# Fitting a helical minibinder to a DUF222 protein

How does a small protein hold a surface that mixes greasy side chains with charged ones? The target, a DUF222 domain-containing protein from Microbacteriaceae, presents nonpolar helical faces bordered by acids and bases. A three-helix binder of 83 residues has to cover the former while accommodating the latter.

Every structure here is a computed model, and every effect on binding is inferred from those models rather than measured.

Target sequence: MIAVAQIIRDNRRVIARTLREEAGVGLSDLGDGLSWGEAKILIEEYASDPATHYGAELAGWSYPASTRELITLVATIRDEKAVKKLMPWALQTKTGPKATPDEVATAEAELEADIVFSS

Starting binder: HHLKSKKRSRKIFQLRQLRKFLKTLKQDIKDIDDDDKEEKKLFKNNSKRVMKIDLDYAEENGILSKKEAKKRLKKAIKIIDNA

Predicted starting complex, target first:
């Protein structure tokens, strides 16, 4: 609960937009139609989903994009050089703080687990 | 600790987004009617192009080593081909 409240305070605008667009709820619904537990689940899910505004902002993408939108983009623009410049991750941003080796290992384990268990 | 979640490395979120992208691709490919062989083939090929562009970005920006990016691209291609 405290962790979720802090995340919302630090990212109020983008989380409010993301909740409205993705779930049809607002921050005004917290504790009254949207439990704090459910909000935590939604926010965590959106944080890892760059098709949402919150996920895109955390990823450093210039715009949110779904898997299908990215595939459509590459199918539409056949020029490989041109399409690379249009990717949402093609921002000219300096590398931010790097994750620790442990954080990277956890993310890699999550990726590998989904590959194995999905088969 | 919570105040640092906003400052999480783009690397960790890039890897998690790669995970979600692959899961979504597998489902999207399965949802294409098997009778639509050309559509499924085209979707798979474009999916591989997105994966290559994404993993080339990760390599070029030091998120992954060349060896690791190549390894993950091979795995992604296998997943897409077998979906």

Mutated residues always belong to the binder, and the partners they touch belong to the target. The starting design is the first running best.

## 1. Asn46Glu

Asn46, in helix 2, rests against the target's Val74 and Ala75. What is the likely effect of Asn46Glu? A predicted loss in binding. Glutamate touches Ile71 and Ala75 and forms a salt bridge with Arg78, but the binder shifts, perhaps at a cost the charge pair cannot repay.

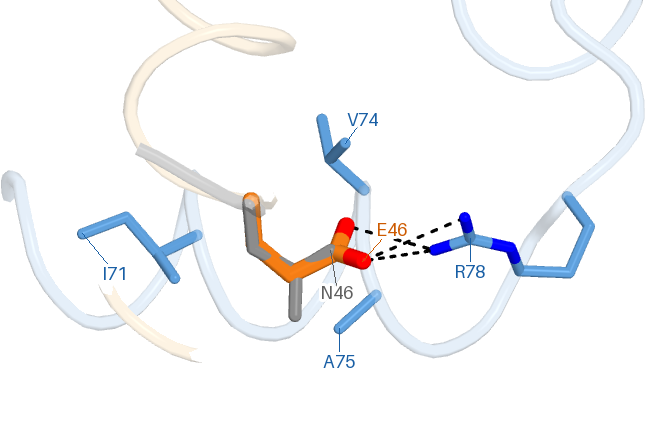
Asn46Glu near Ile71, Val74, Ala75 and Arg78, with the old side chain gray, the new one orange and target residues blue. Throughout, dashed lines are the polar contacts of just the one model drawn; the text follows the consensus of the predictions, so the two can differ.

## 2. Leu3Tyr

Leu3, early in helix 1, has no lasting target contact. In what direction, if any, would Leu3Tyr move binding? Downward, in the prediction. Tyrosine finds no partner either. Contacts rearrange elsewhere, but nothing local explains the decline.

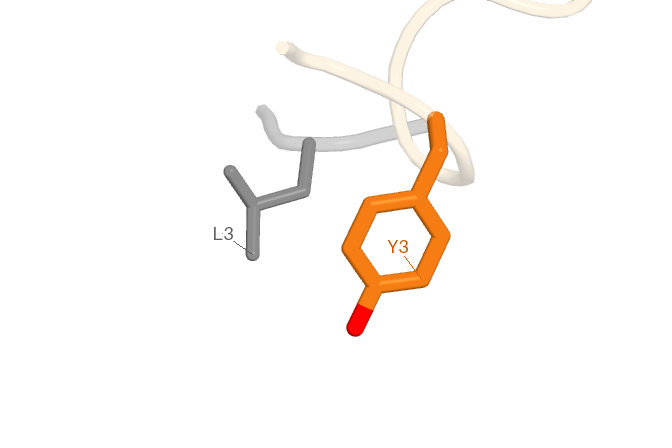
Leu3Tyr, with no target residue close enough to draw.

## 3. Asn46Leu

Return to Asn46, beside Val74 and Ala75. If the binder carried Asn46Leu, would it bind more strongly? No, predicted binding stays about the same. Leucine trades Val74 for Ile71, suggesting that extra nonpolar bulk buys little here.

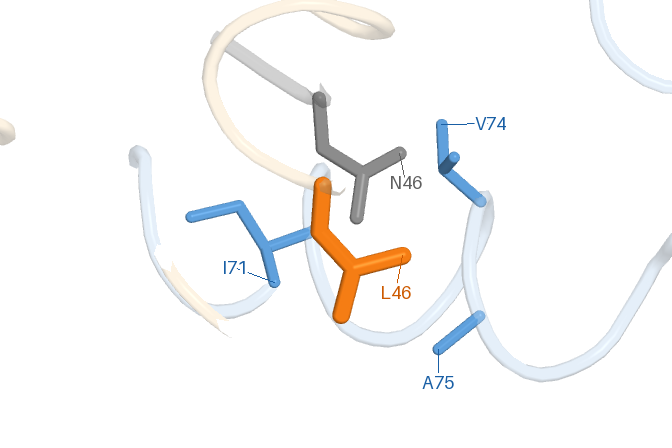
Asn46Leu beside the target's Ile71, Val74 and Ala75.

## 4. Arg49Ile

Arg49, in helix 2, leans on Val74, hydrogen-bonds to the backbone of Val74 and Ile77, and pairs with Glu80. Which binds more strongly, Arg49Ile or the running best? The running best, as modelled. Isoleucine keeps only the Val74 packing, so arginine's polar tip probably matters.

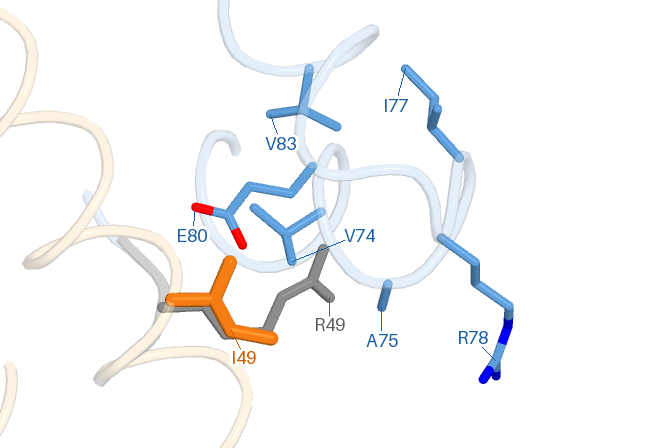
Arg49Ile among the target's Val74, Ile77, Arg78 and Glu80.

## 5. Asp54Phe

Asp54, in helix 2, lies against the target's Trp89. Does Asp54Phe leave binding better or worse? Better, by prediction, and this candidate becomes the running best. Phenylalanine meets the same tryptophan, and an aromatic ring plausibly suits it more than a carboxylate that prefers water. Helix 1 also gains contacts.

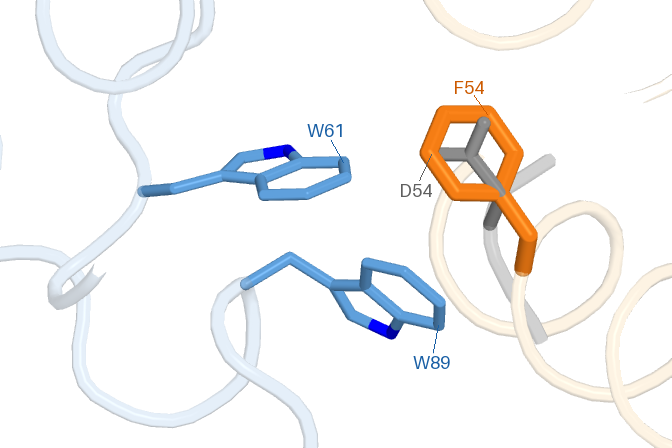
Asp54Phe with the target's Trp61 and Trp89.

## 6. Arg8Lys, Arg49Glu and Tyr57Val

Arg8, in helix 1, now pairs with Glu108. In helix 2, Arg49 bonds to Val74's backbone, while Tyr57 touches Trp89 and hydrogen-bonds to Gln92. What happens with Arg8Lys, Arg49Glu and Tyr57Val together? Predicted binding falls sharply. The complex has no reliable arrangement, so we can neither read new contacts nor blame one mutation.

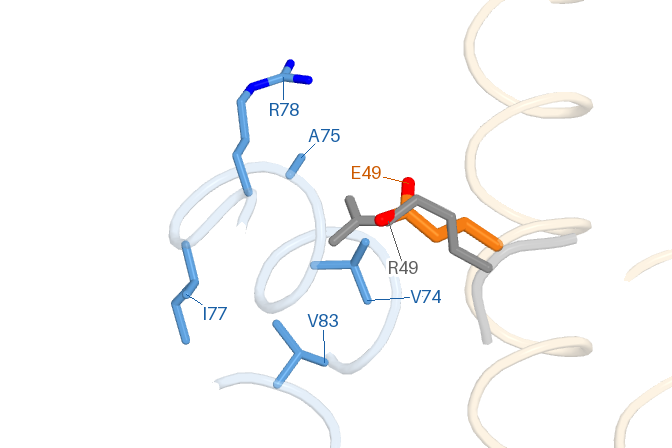
Arg49Glu near the target's Val74, Ile77 and Arg78.

## 7. Leu22Met

Leu22, in helix 1, touches the target's Val116. What should we expect from Leu22Met? Probably no real change in binding. Methionine holds no steady contact, which suggests that the Val116 contact is dispensable.

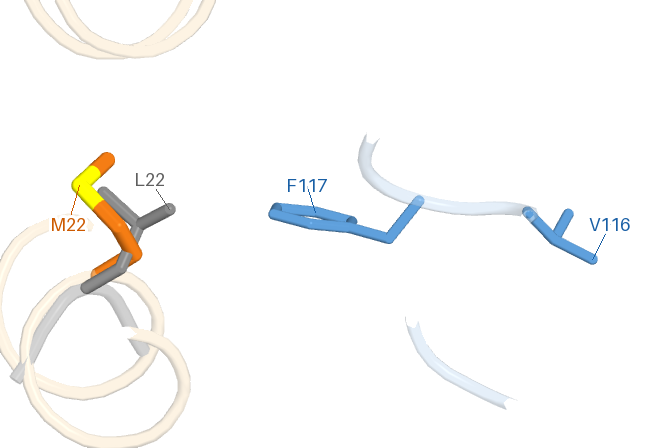
Leu22Met near the target's Val116 and Phe117.

## 8. Gln14Arg, Leu15Asn and Arg49Leu

In helix 1, Gln14 bonds to Ala59's backbone and Leu15 meets Leu111 and Phe117; Arg49 still bonds to Val74. Which way would Gln14Arg, Leu15Asn and Arg49Leu move binding? Downward, the model says. The binder shifts, Arg14 and Asn15 lack stable partners, and Leu49 touches Val74 and Glu80 without a hydrogen bond. Any of these losses could contribute.

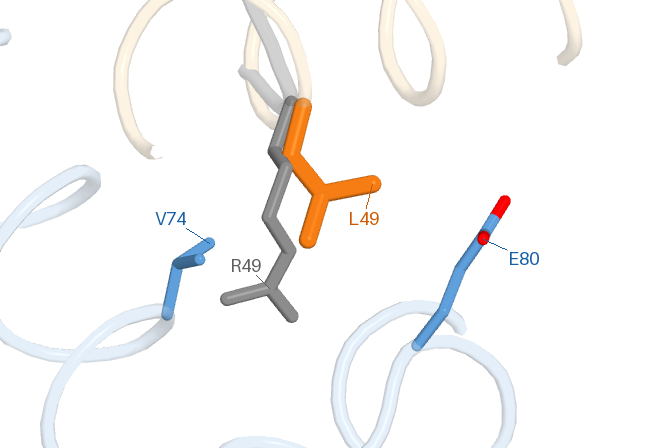
Arg49Leu beside the target's Val74 and Glu80.

## 9. Gln14Glu, Asn46Gln and Lys75Glu

Gln14 bonds to Ala59, and Asn46 touches Val74 and Ala75. Lys75, in helix 3, contacts Val116 and Ile115's backbone. Would Gln14Glu, Asn46Gln and Lys75Glu strengthen binding? No, it is expected to stay about level. Glu14 grazes Gln92, Gln46 keeps Ala75, and Glu75 touches Ile115 near the like-charged Glu112. As the binder shifts, its Lys11 pairs with Glu108, possibly offsetting losses.

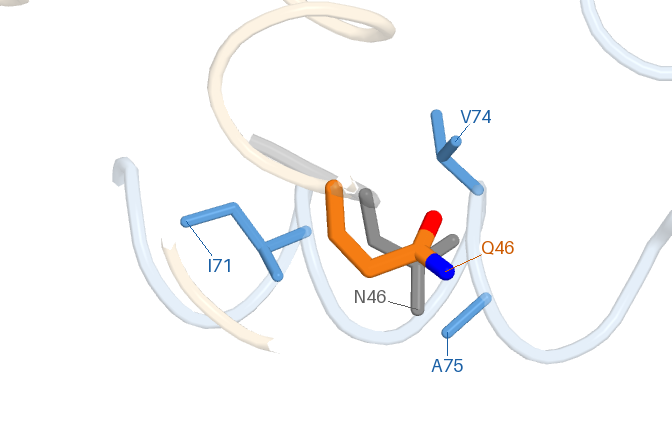
Asn46Gln near the target's Ile71, Val74 and Ala75.

## 10. Tyr57Leu

Tyr57 lies against Trp89 and hydrogen-bonds to Gln92. How does Tyr57Leu rank against the running best? The running best is predicted to bind far more strongly. Leucine still reaches Trp89, but lacks both ring and hydroxyl, and the Gln92 bond disappears. Nonpolar contact alone seems insufficient.

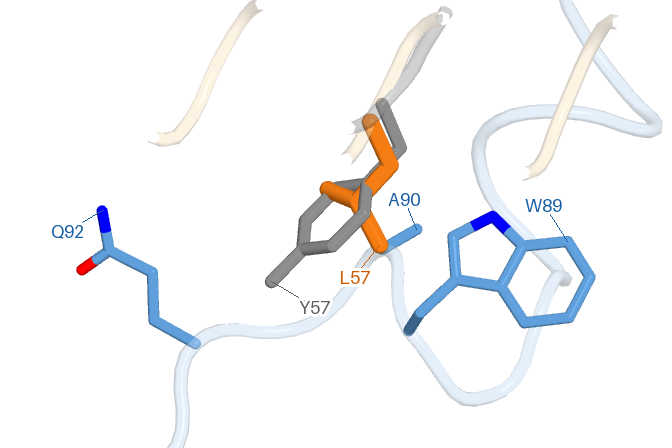
Tyr57Leu with the target's Trp89, Ala90 and Gln92.

## 11. Gln17Arg, Arg19Glu and Arg49His

In helix 1, Gln17 bonds to the backbone of Ala47 and Gly55, and Arg19 pairs with Glu110 and Asp114. Arg49 bonds to Val74. Is binding better or worse with Gln17Arg, Arg19Glu and Arg49His? Far worse, as computed. Arg17 preserves its backbone bonds, but Glu19 forfeits the salt bridges and His49 the hydrogen bond. Reversing a charge beside acids is a plausible cause, though not isolated.

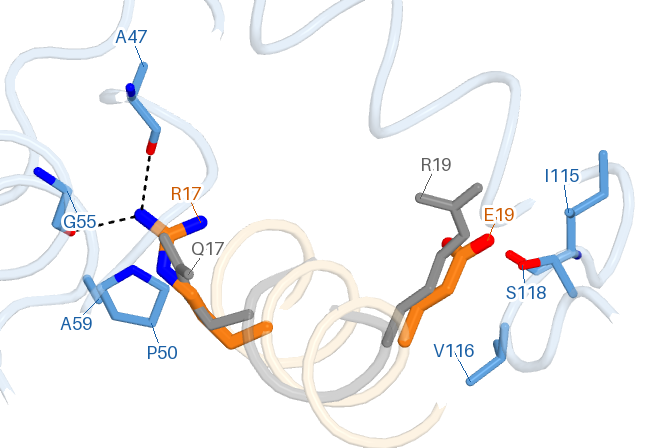
Gln17Arg and Arg19Glu, with target residues including Ala47, Pro50, Gly55 and Val116.

## 12. Lys20Arg, Asn46Asp and Arg72Tyr

Lys20, in helix 1, touches Asp49; Asn46 touches Val74 and Ala75; Arg72, in helix 3, contacts Phe117. What happens with Lys20Arg, Asn46Asp and Arg72Tyr? Binding likely goes up, giving a new running best. In a shifted pose, Arg20 pairs with the target's Asp49 and bonds to Ser48. Asp46 pairs with Arg78 while keeping its neighbours, and Tyr72 meets Leu111 and bonds to Glu108. Each looks complementary, but the credit cannot be divided.

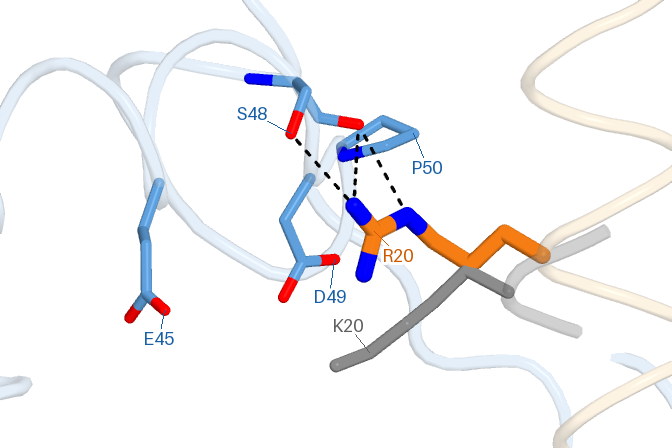
Lys20Arg near the target's Glu45, Ser48, Asp49 and Pro50.

## 13. Arg49Tyr

The binder's Arg49 bonds to Val74's backbone and pairs with Glu80, although it sits near the positive Arg78. What is the likely effect of Arg49Tyr? A large predicted loss. Tyrosine touches Val74 and Glu80 but replaces neither polar interaction. These apparently outweigh any repulsion from Arg78.

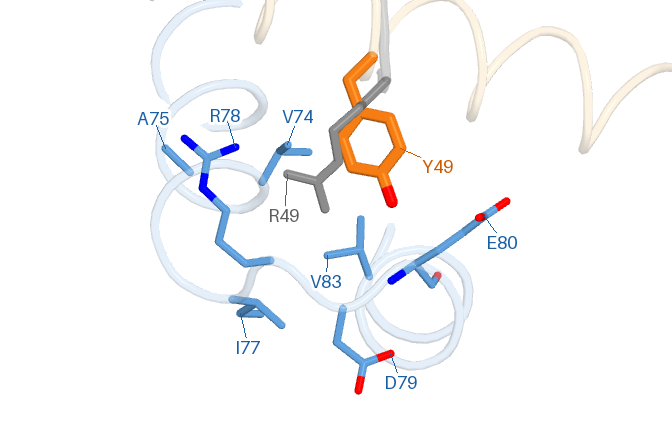
Arg49Tyr among the target's Val74, Ile77, Arg78 and Glu80.

## 14. Phe21Leu

Phe21, in helix 1, nestles against Thr67, Leu70 and Trp89. Where would Phe21Leu move binding? Downward, by prediction. Leucine only brushes Thr67 and Leu70 and misses Trp89, so it is probably too small for this space.

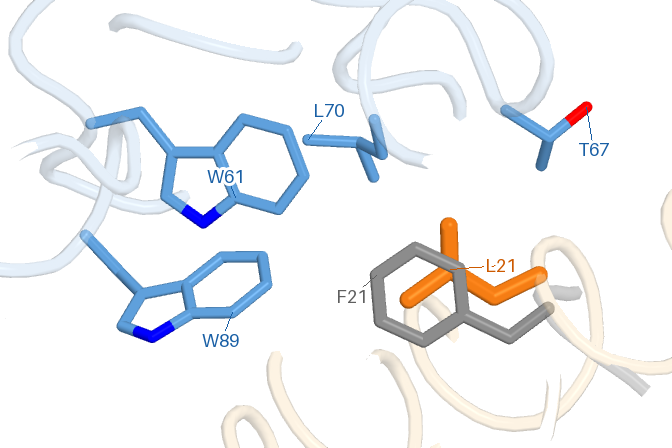
Phe21Leu with the target's Trp61, Thr67, Leu70 and Trp89.

## 15. Asp46Glu

Asp46 touches Val74 and Ala75 and pairs with Arg78. Would Asp46Glu make binding stronger? No, it is predicted to weaken. The salt bridge survives, but the Val74 contact goes. Leucine and glutamine also gave up Val74 without an evident penalty, so the trouble may lie in placing a charge on a longer arm.

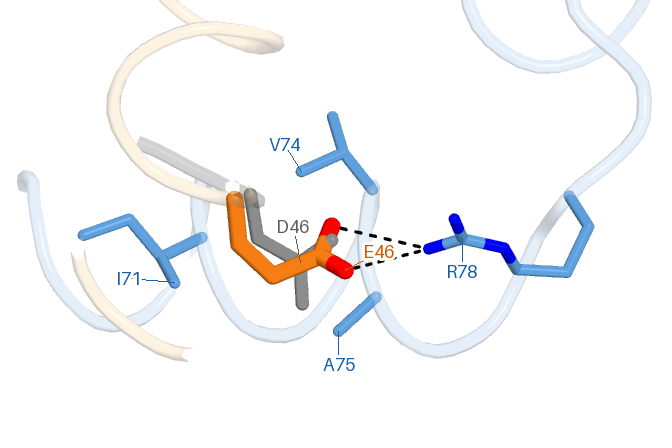
Asp46Glu near the target's Ile71, Val74, Ala75 and Arg78.

## 16. Leu18His, Phe21Tyr and Val50Ile

Leu18, in helix 1, grazes Leu111, and Phe21 meets Thr67, Leu70 and Trp89. Val50, in helix 2, touches Leu70, Ile71 and Val74. Which binds more strongly, the running best or a candidate with Leu18His, Phe21Tyr and Val50Ile? The running best, by a wide predicted margin. His18 has no steady partner, Tyr21 keeps its neighbours, and Ile50 retains only Leu70. The binder's Asp46 also loses Arg78. Crowding or added polarity could be responsible.

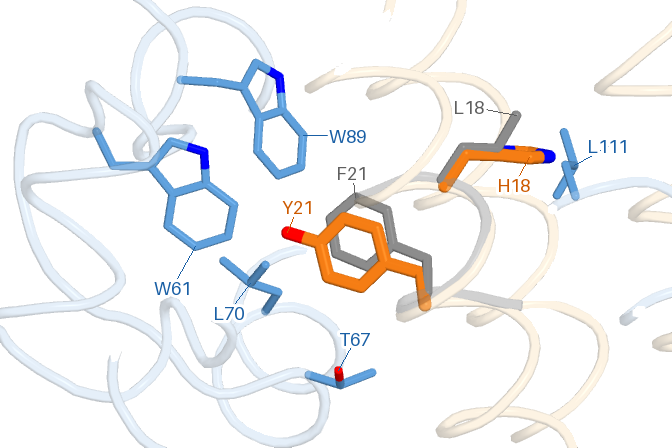
Phe21Tyr and Leu18His with the target's Trp61, Thr67, Leu70, Trp89 and Leu111.

## 17. Ile12Leu, Lys23Arg and Thr24Glu

Along helix 1, Ile12 touches Ala99, Glu103 and Val104, Lys23 pairs with Asp114, and Thr24 meets Thr67. Do Ile12Leu, Lys23Arg and Thr24Glu leave binding better or worse? Better in the model, and the running best takes all three. Leu12 keeps the same neighbours, Arg23 keeps the salt bridge, and Glu24 adds a hydrogen bond to Thr67. The binder's Lys6 and Arg8 also gain contacts with Thr95 and Ala99. The added contacts may help, but no mutation is tested alone.

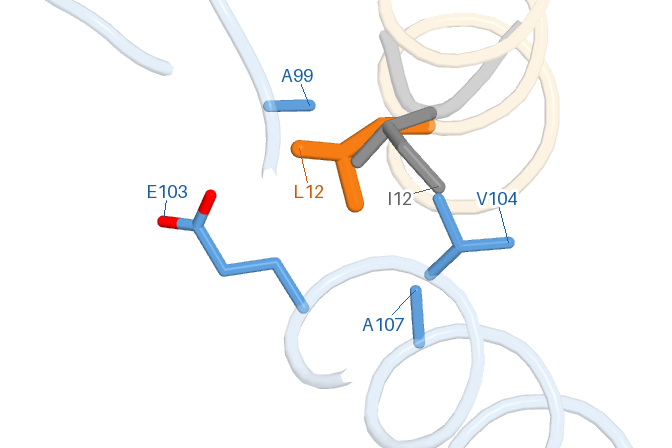
Ile12Leu among the target's Ala99, Glu103, Val104 and Ala107.

## 18. Lys6Gln

Lys6, in helix 1, touches Thr95. What happens to binding with Lys6Gln? It likely stays put, and the running best stands. Glutamine makes the same contact, so the charge seems unnecessary.

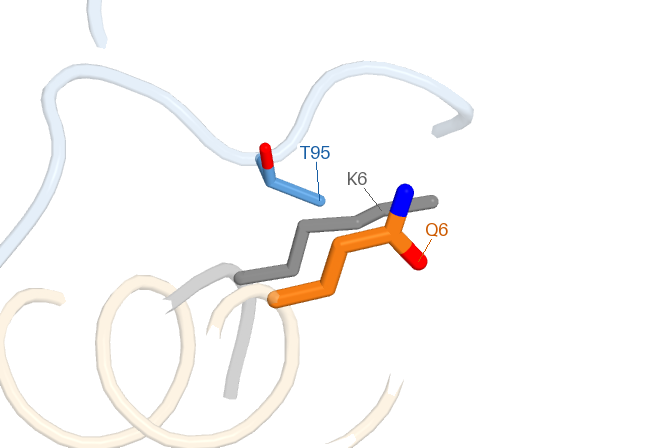
Lys6Gln beside the target's Thr95.

## What does this target want?

The overall best is candidate 17, carrying Ile12Leu, Lys20Arg, Lys23Arg, Thr24Glu, Asn46Asp, Asp54Phe and Arg72Tyr. Its interface is confidently modelled, and its predicted binding is far better than the starting design's.

Final binder: HHLKSKKRSRKLFQLRQLRRFLRELKQDIKDIDDDDKEEKKLFKNDSKRVMKIFLDYAEENGILSKKEAKKYLKKAIKIIDNA

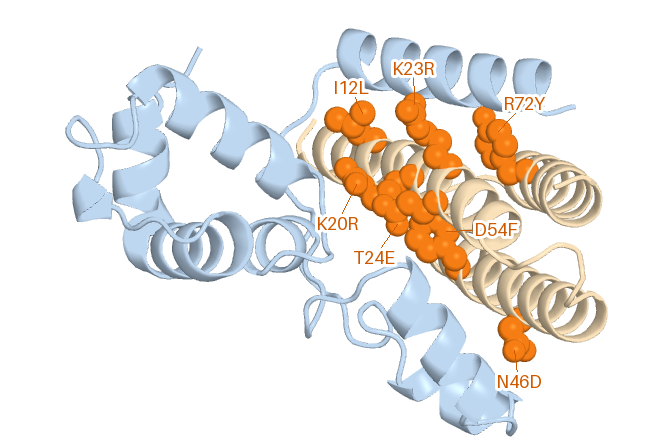
The final complex, with the target pale blue, the binder pale orange and side chains changed from the start as orange spheres.

The predictions favor aromatic side chains around the target's Trp89: the binder's Phe21, Phe54 and Tyr57, the last also bonding to Gln92. Beside them, Val50 covers the target's Leu70, Ile71 and Val74. They also favor arginine at binder position 49, where it reaches Val74's backbone; every candidate replacing it fares worse.

With less certainty, because these mutations come in groups, the models favor the binder's Arg19, Arg20 and Arg23 facing the target's Glu110, Asp49 and Asp114. The same caution applies to Asp46 near Arg78, Glu24 near Thr67, and Leu12 and Tyr72 against Val104 and Leu111. Binder positions 6 and 22 tolerate the substitutions tried.

The predictions argue against swapping the rings at 21 or 57 for leucine, putting glutamate at 46, and probably reversing the charge at 19. On this surface, a side chain appears to need the right reach and shape as well as the right charge.